Q: The target is a DUF4258 domain-containing protein from Candidatus Melainabacteria bacterium.

Target sequence: MDFSSIDFRLHAVQRMYERGITTVDVKEVMKNGKIIEQYLDDKPFPSYLISGFINEKSLHIVVAIDNKTKKAIIITVYEPDPKLWQAGFEKRR

Starting nanobody, numbered sequentially along the chain: QVQLQESGGGLVQPGGSLRLSCAASGSTSSIILTGWYRQVPGKERELVATITDDGITAFADSARGRFTISRGNAKNTVYLQMNNLKPEDTAVYYCWSKSSGGGLSSTWGQGTQVTVSS

Co-folded model of the target and the binder:
């Protein structure tokens, strides 16, 4: 995953701040998180699911990469549901 | 508590420009997100643009490429620069902010009318 800047979709910012997730939190997970799924056929750009932690809170980020501009576009951010994800939040149940 | 006051609305011809201002007062250091909504009578308010406390901006598709959002030098005023205005941009524009102090809370301004007509 190759990018030099991070942009946010408007509704991603709105939903993040409704849940107390900030752009600083997202940037930290983008820097130190792990790609756990890839959706290379997504249009217009391939997308990825990133898993990481802020303190003890697990976050998942769906990001699209515009390879021409090297721009990462944050599509959605959420706290993964433990009913759907194994402990560690990297593998689906 | 935070108070918001909008200004800069008015009547403009298609293709023209306006700059809206949102002046914040009170507990302004607790503001983590500022944005602009607009409302056409009979419709729900539409989020148009946001700016975070660290300067990250985002725009609705209808505004991208024509509008910019910025923060003034003193950081208590947010501007929406609207260029190449169209009749469809006619609405009451509301400044809105979200604050983190004492829990997440939201504040609205009273609105400023923007009218785009020939």
């Amino acid at each position: 995953m190759d990018f030099s800047s991070i942009d946010f979709r408007l509704h991603a910012v709105q939903r993040m701040y409704e849940r107390g997730i900030t752009t600083v939190d997202v940037k930290e997970v983008m820097k130190n998180g792990k790609i756990i799924e890839q959706y290379l056929d997504d249009k217009p750009f391939p997308s990825y699911l990133i898993s990481g932690f802020i303190n003890e809170k697990s976050l998942h980020i769906v990001v699209a990469i515009d390879n021409k501009t090297k721009k990462a576009i944050i599509i959605t951010v959420y706290e993964p549901d433990p009913k759907l994800w194994q402990a560690g939040f990297e593998k689906r149940r | 508590q935070v108070q918001l006051q909008e200004s800069g609305g008015g009547l403009v011809q298609p293709g023209g420009s306006l700059r809206l201002s949102c002046a914040a007062s009170g507990s302004t250091s607790s503001i983590i997100l500022t944005g602009w909504y607009r409302q056409v009578p009979g419709k729900e308010r539409e989020l148009v643009a946001t700016i975070t406390d660290d300067g990250i901006t985002a725009f609705a598709d209808s505004a991208r490429g024509r509008f910019t959002i910025s923060r003034g030098n003193a950081k208590n005023t947010v501007y929406l620069q609207m260029n190449n205005l169209k009749p469809e941009d006619t609405a009451v524009y509301y400044c809105w902010s979200k604050s983190s102090g004492g829990g997440l809370s939201s504040t609205w301004g009273q609105g400023t009318q923007v009218t785009v007509s020939s």

A: All structures and effects on binding here are computed, and none is measured.

Q: What happens when the nanobody takes p.Leu33His in CDR1 and p.Ala58Val in CDR2?

A: The pair is predicted to be damaging. In the starting design, Leu33 rests against the target's Val13 and Tyr17, and Ala58 against its Leu10. The candidate has no reliable docked position, so its new contacts are unknown. Histidine may be too polar for that patch, or valine too bulky, but the effects can't be separated.

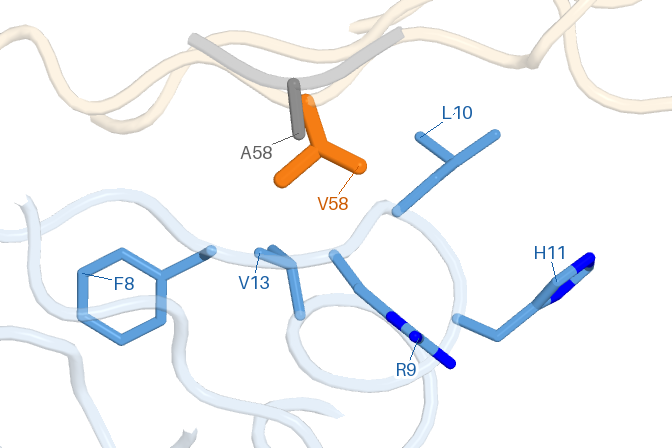
The p.Ala58Val swap overlaid on the earlier pose near Phe8, Leu10 and Val13, with the old side chain gray, the new one orange and target residues blue. The close-ups each come from a single predicted structure, whose polar contacts are dashed; the text follows the consensus of the predictions, so the two can differ.

Q: And p.Leu33His with p.Thr52Val and p.Asp54Glu, both in CDR2?

A: The modelled interaction gets weaker, and the placement is again uncertain. Besides Leu33, this replaces Thr52, which lies against the target's Tyr17, and Asp54, which hydrogen-bonds to its Thr23 and forms a salt bridge with its Lys27. Glutamate keeps the charge but reaches farther, which might misalign those bonds, though any of the swaps could be responsible.

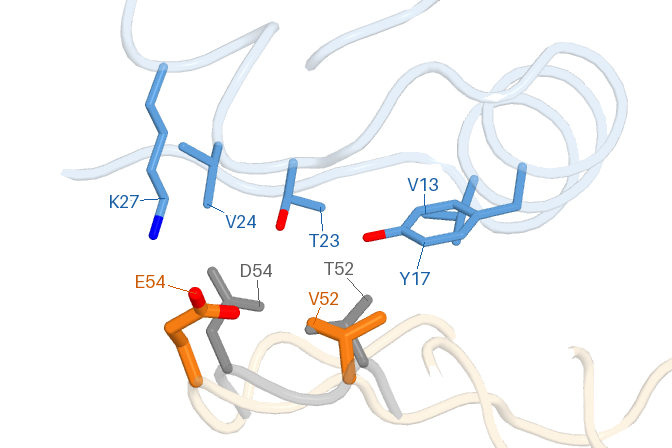
The p.Asp54Glu and p.Thr52Val swaps on the earlier pose, near the target's Tyr17, Thr23 and Lys27.

Q: How does p.Thr50Lys, in CDR2, fare alone?

A: It is predicted to be damaging. Thr50 sits against the target's Leu10, whereas the lysine candidate can't be placed with confidence. A charge is probably costly beside that hydrophobic helix residue, where water has little access.

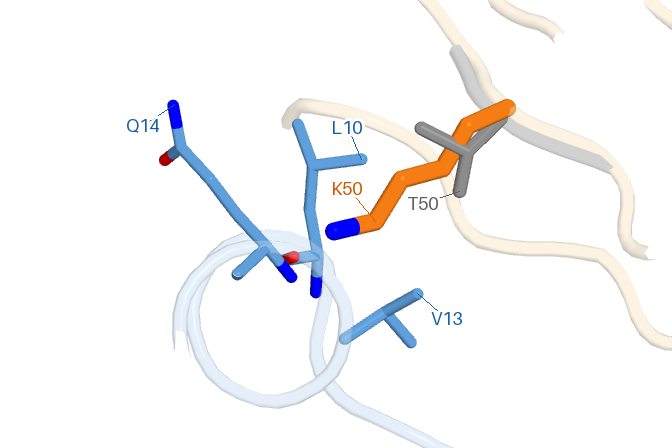
The p.Thr50Lys swap superimposed on the earlier pose, with the target's Leu10, Val13 and Gln14.

Q: What about p.Thr52Tyr, p.Ile56Ser and p.Phe59Asn, all in CDR2?

A: Together they weaken the modelled interaction. In the incumbent, still the starting design, Ile56 meets the target's Phe8, Thr23 and Lys27, while Phe59 only grazes its Leu10. No dependable complex emerges for the candidate. Serine would give up hydrophobic surface, and a tyrosine at 52 might crowd the target's Tyr17.

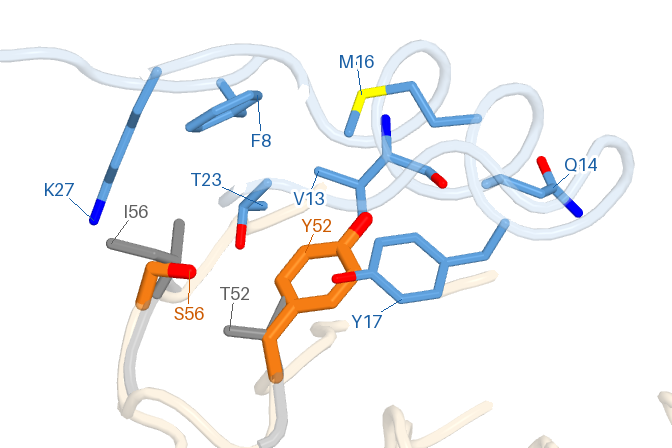
The p.Thr52Tyr and p.Ile56Ser swaps on the earlier pose, among the target's Phe8, Tyr17, Thr23 and Lys27.

Q: Suppose p.Leu33Phe and p.Asp54Phe are combined with p.Leu104Lys in CDR3?

A: That combination is predicted to be damaging, and its docking is unresolved. The original Leu104 just brushes the target from Tyr17 to Gly20. Phenylalanine at 54 can make neither of aspartate's polar bonds, and at 33 it may be too wide, so there is more than one plausible cause.

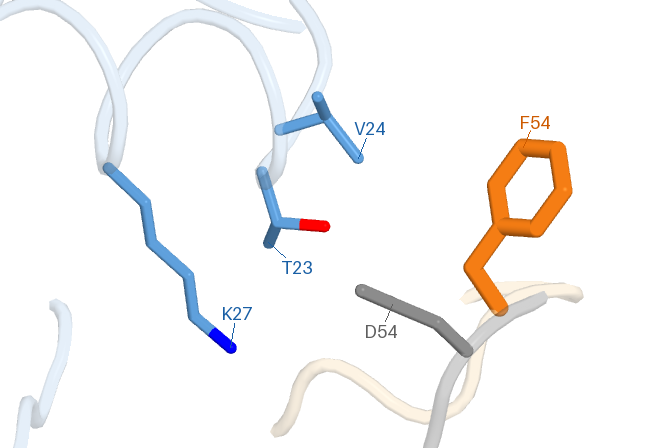
The p.Asp54Phe swap beside the target's Thr23, Val24 and Lys27.

Q: What comes of p.Leu33Tyr, p.Thr50Val and p.Asp54Phe?

A: A weaker modelled interaction, with no trustworthy pose. Valine is about threonine's size and looks a mild change beside the target's Leu10. Here, though, it comes with a large ring facing the target's Val13 and Tyr17 and with the loss of the aspartate, so its own effect is hidden.

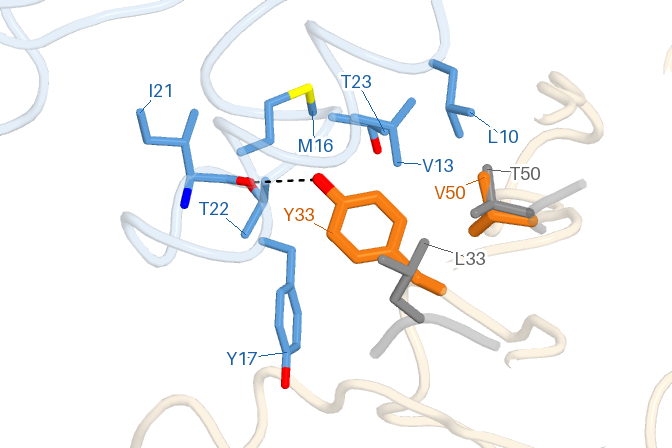
The p.Leu33Tyr and p.Thr50Val swaps near the target's Leu10, Val13 and Tyr17.

Q: How about p.Ile32Phe in CDR1 with p.Ala58Ser?

A: These swaps are predicted to be damaging. The incumbent's Ile32 leans on the target's Tyr17, and its Ala58 on Leu10. Two aromatic rings can stack, but this candidate has no convincing placement to show that. The ring may fit poorly, or serine's hydroxyl may be unwelcome beside a leucine.

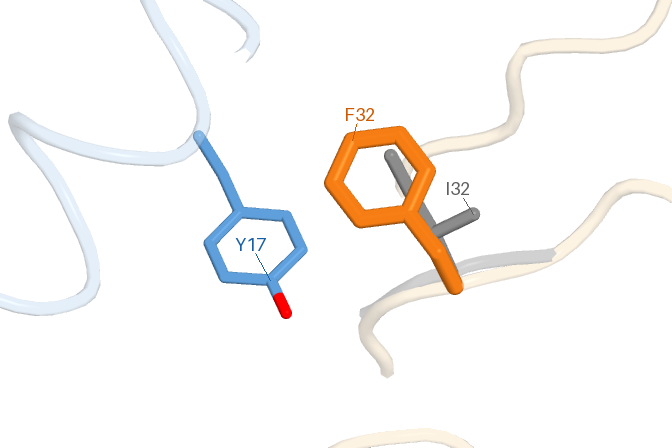
The p.Ile32Phe swap laid onto the earlier pose next to the target's Tyr17.

Q: What does p.Asp54Ser do by itself?

A: The modelled interaction weakens, and the binder's position becomes uncertain. Serine can hydrogen-bond, but it is shorter than aspartate and has no charge to pair with the target's Lys27. This lone swap suggests that the carboxylate helps hold CDR2 near the target's Thr23 and Lys27.

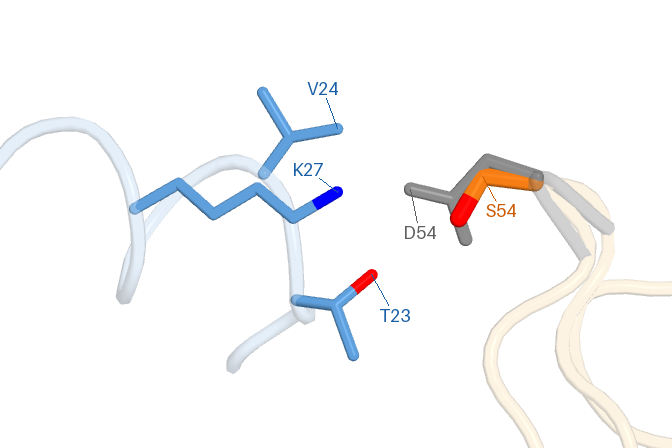
The p.Asp54Ser swap on the earlier pose, facing the target's Thr23, Val24 and Lys27.

Q: And p.Thr50Phe?

A: It is predicted to be damaging. Threonine's contact with the target's Leu10 gives way to a complex too uncertain to read. Being hydrophobic is evidently not enough at 50, and a broad, rigid ring may not fit against the helix.

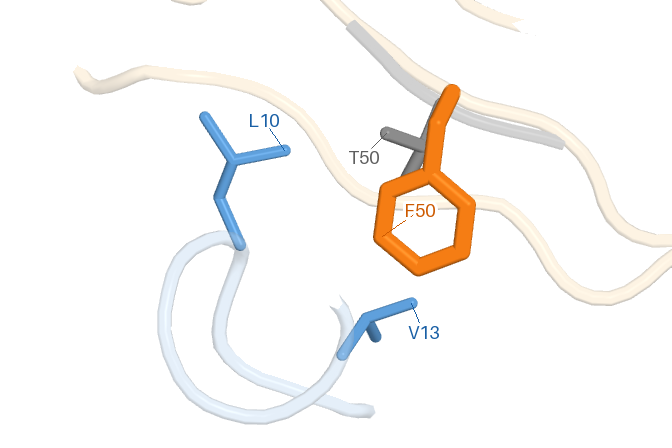
The p.Thr50Phe swap overlaid on the earlier pose by the target's Leu10 and Val13.

Q: What is the result of p.Ile56Val with p.Leu104Gly?

A: The modelled interaction gets stronger, and this candidate becomes the incumbent. Val56 keeps isoleucine's contacts with the target's Phe8 and Thr23 but no longer lies against Lys27. Gly104 has no consistent contact, where leucine made only glancing ones. Trimming either side chain may let the binder settle more comfortably, but the contacts don't show which swap helps.

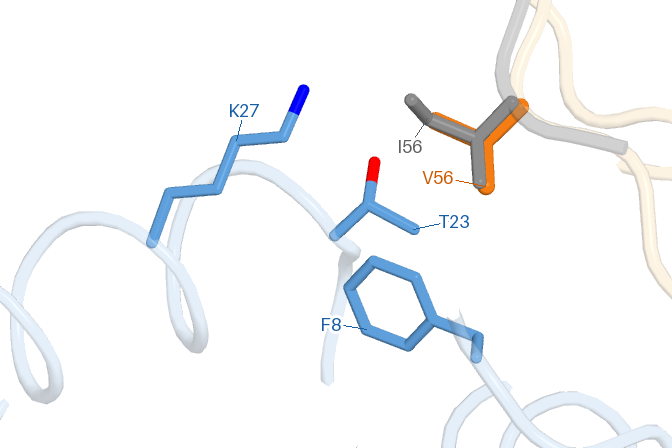
The p.Ile56Val swap with the target's Phe8, Thr23 and Lys27.

Q: On that background, what about p.Leu33Tyr, p.Val56Phe and p.Phe59Tyr?

A: The set is predicted to be damaging and yields no well-defined complex. Rings replace Leu33, against the target's Val13 and Tyr17, and Val56, against its Phe8 and Thr23, while the peripheral ring at 59 gains a hydroxyl. Crowding is a reasonable guess, without singling out a position.

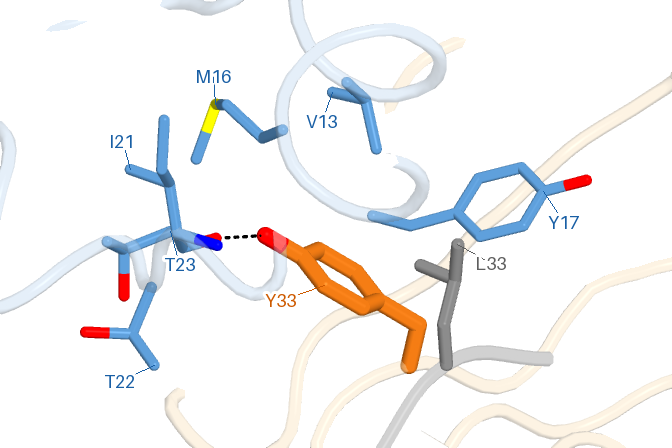
The p.Leu33Tyr swap near the target's Val13, Met16 and Tyr17.

Q: How does p.Thr52Ala turn out?

A: It is predicted to be advantageous, and it is carried forward. Threonine lay against the target's Tyr17, whereas alanine only skims Tyr17 and Thr23. Meanwhile the binder's Asp54 picks up a contact with the target's Val24. Removing a poorly satisfied hydroxyl, or allowing the loop to shift, may outweigh the lost packing.

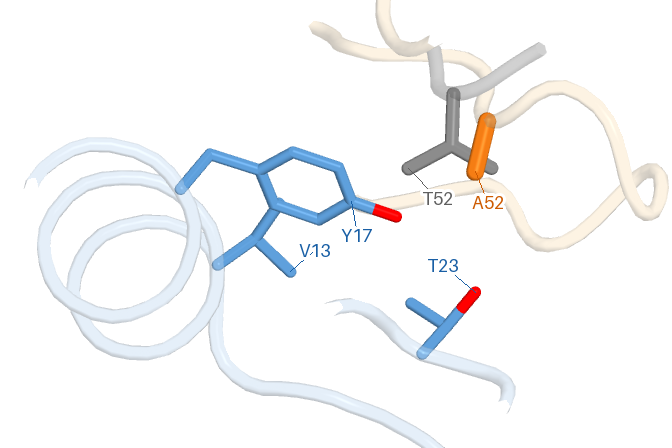
The p.Thr52Ala swap beside the target's Val13, Tyr17 and Thr23.

Q: What about p.Asp54Gln?

A: The modelled interaction gets much weaker. Glutamine still touches the target's Val24, but loses the hydrogen bond to Thr23 and the salt bridge with Lys27. The binder's neighbouring Asp53 now rests against Thr23 and hydrogen-bonds to it, without making up the loss. A longer, neutral amide seems a poor substitute for the short carboxylate.

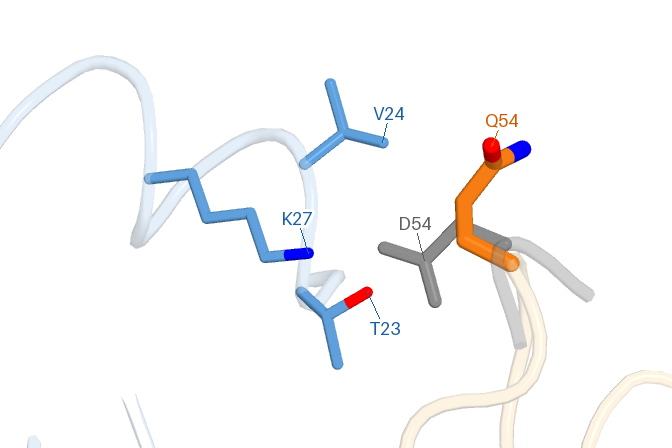
The p.Asp54Gln swap by the target's Thr23, Val24 and Lys27.

Q: What do p.Thr50Leu, p.Ala52Val and p.Phe59Glu do together?

A: They are predicted to be advantageous, giving a new incumbent. Leu50 extends threonine's contact with the target's Leu10 to Val13 and Gln14. Val52 sits firmly against the target's Tyr17 and Thr23, and Glu59 grazes Leu10 as phenylalanine did. There are costs: the binder's Leu33 loses Val13, and its Asp54 loses Val24 and the Lys27 salt bridge. Fuller aliphatic packing plausibly outweighs them, though no swap can take sole credit. Valine at 52 also appeared in a losing candidate, so its company seems to matter.

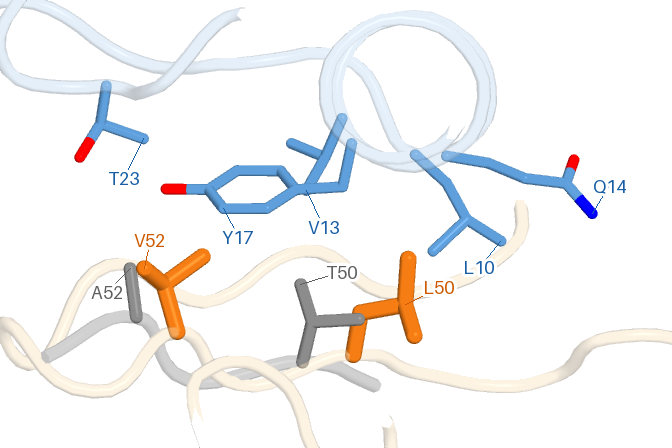
The p.Thr50Leu and p.Ala52Val swaps along the target's Leu10, Val13, Gln14, Tyr17 and Thr23.

Q: And p.Ala58Gln with p.Glu59Phe?

A: That pair is predicted to be severely damaging, with no credible docking. Ala58 sat against the target's Leu10, and Glu59 hardly reached it. Since earlier incumbents carried Phe59, the long, polar glutamine is the likelier culprit, although the reversal at 59 may contribute.

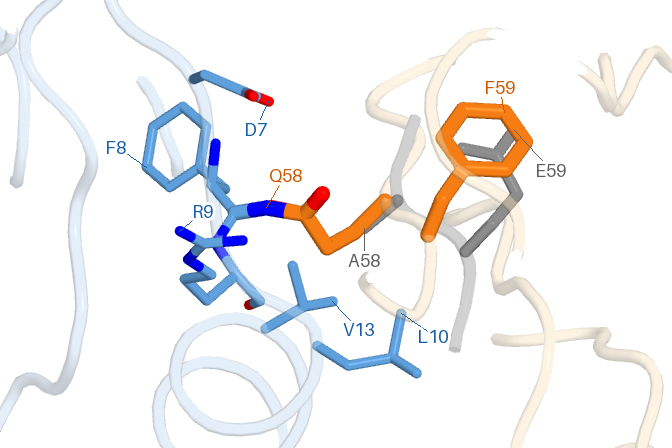
The p.Ala58Gln and p.Glu59Phe swaps near the target's Phe8, Arg9 and Leu10.

Q: What is the effect of p.Glu59Gly?

A: The modelled interaction is weaker. Both residues make only a marginal contact with the target's Leu10, so the contacts don't explain it. Glycine may loosen the backbone next to Ala58, or the charge may be useful at longer range.

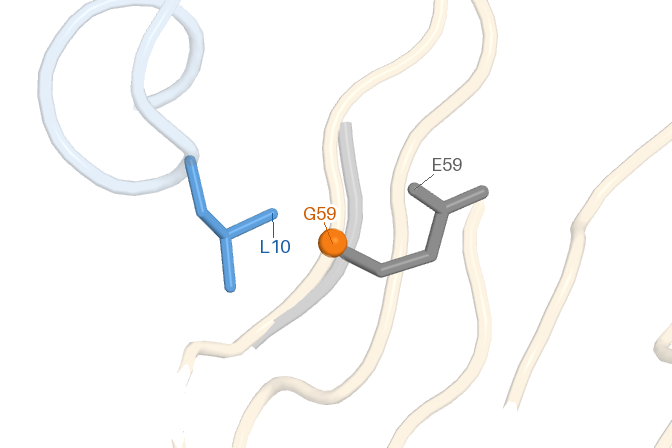
The p.Glu59Gly swap near the target's Leu10.

Q: How do p.Leu33Ile and p.Ala58Leu fare?

A: They weaken the modelled interaction sharply, leaving the pose undetermined. The incumbent's Leu33 meets the target's Tyr17, and its Ala58 meets Leu10. Both swaps stay hydrophobic, which points to shape: isoleucine branches nearer the backbone, and leucine needs far more room than alanine. Either could spoil the fit.

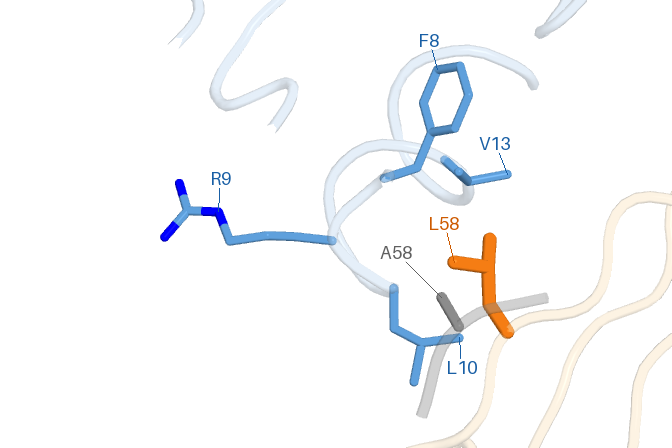
The p.Ala58Leu swap among the target's Phe8, Arg9, Leu10 and Val13.

Q: What happens with p.Thr57Ser, in CDR2?

A: It is predicted to be highly damaging. Threonine and serine both just brush the target's Phe8, so the contacts give no explanation. Threonine's branched side chain may steady the backbone between the binder's Val56 and Ala58.

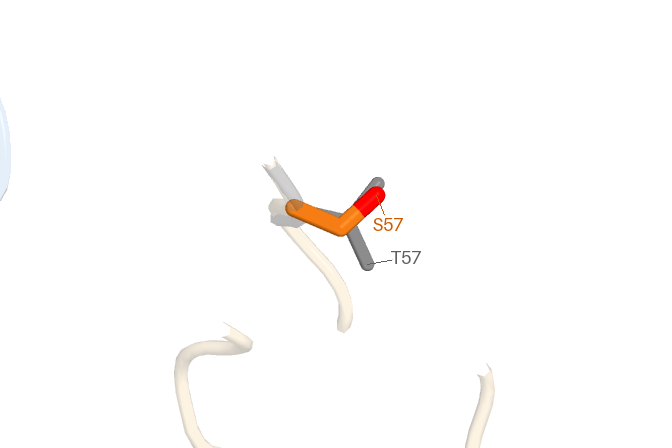
The p.Thr57Ser swap, with no target residue close enough to be drawn.

Q: Which design comes out best overall?

A: The incumbent carrying p.Thr50Leu, p.Thr52Val, p.Ile56Val, p.Phe59Glu and p.Leu104Gly. Its modelled interaction is much stronger than the starting design's, though its interface is predicted with only moderate confidence.

Final sequence: QVQLQESGGGLVQPGGSLRLSCAASGSTSSIILTGWYRQVPGKERELVALIVDDGVTAEADSARGRFTISRGNAKNTVYLQMNNLKPEDTAVYYCWSKSSGGGGSSTWGQGTQVTVSS

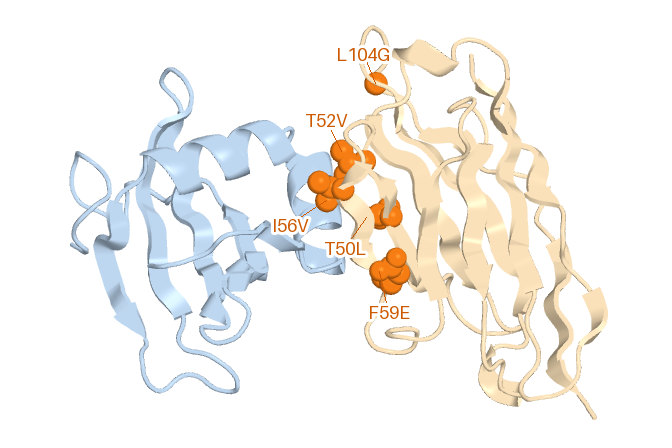
The whole final complex, with the target pale blue, the binder pale orange and the side chains that differ from the start as orange spheres.

Q: What does this target want from a binder?

A: The predictions favor small to medium aliphatic side chains, mostly from CDR2, along the target's helical face. The binder's Leu50 and framework Leu47 cover Leu10 and Gln14, with Leu50 also reaching Val13 and Ala58 flanking Leu10. Its Ile32, Leu33 and Val52 gather around Tyr17, while Val56 spans Phe8 and Thr23.

They also favor aspartate at binder position 54, hydrogen-bonded to the target's Thr23, although the best design does without the Lys27 salt bridge. Thr57 is worth keeping despite its slight contact, and position 104 can do without a side chain.

The predictions argue against lysine or phenylalanine at 50, serine or glutamine at 54, serine at 57 and glycine at 59. Replacing Leu33 or Ala58, or putting rings at 32, 52, 54 or 56, also always accompanied a weaker modelled interaction, but only in combined swaps, so those cautions are less certain.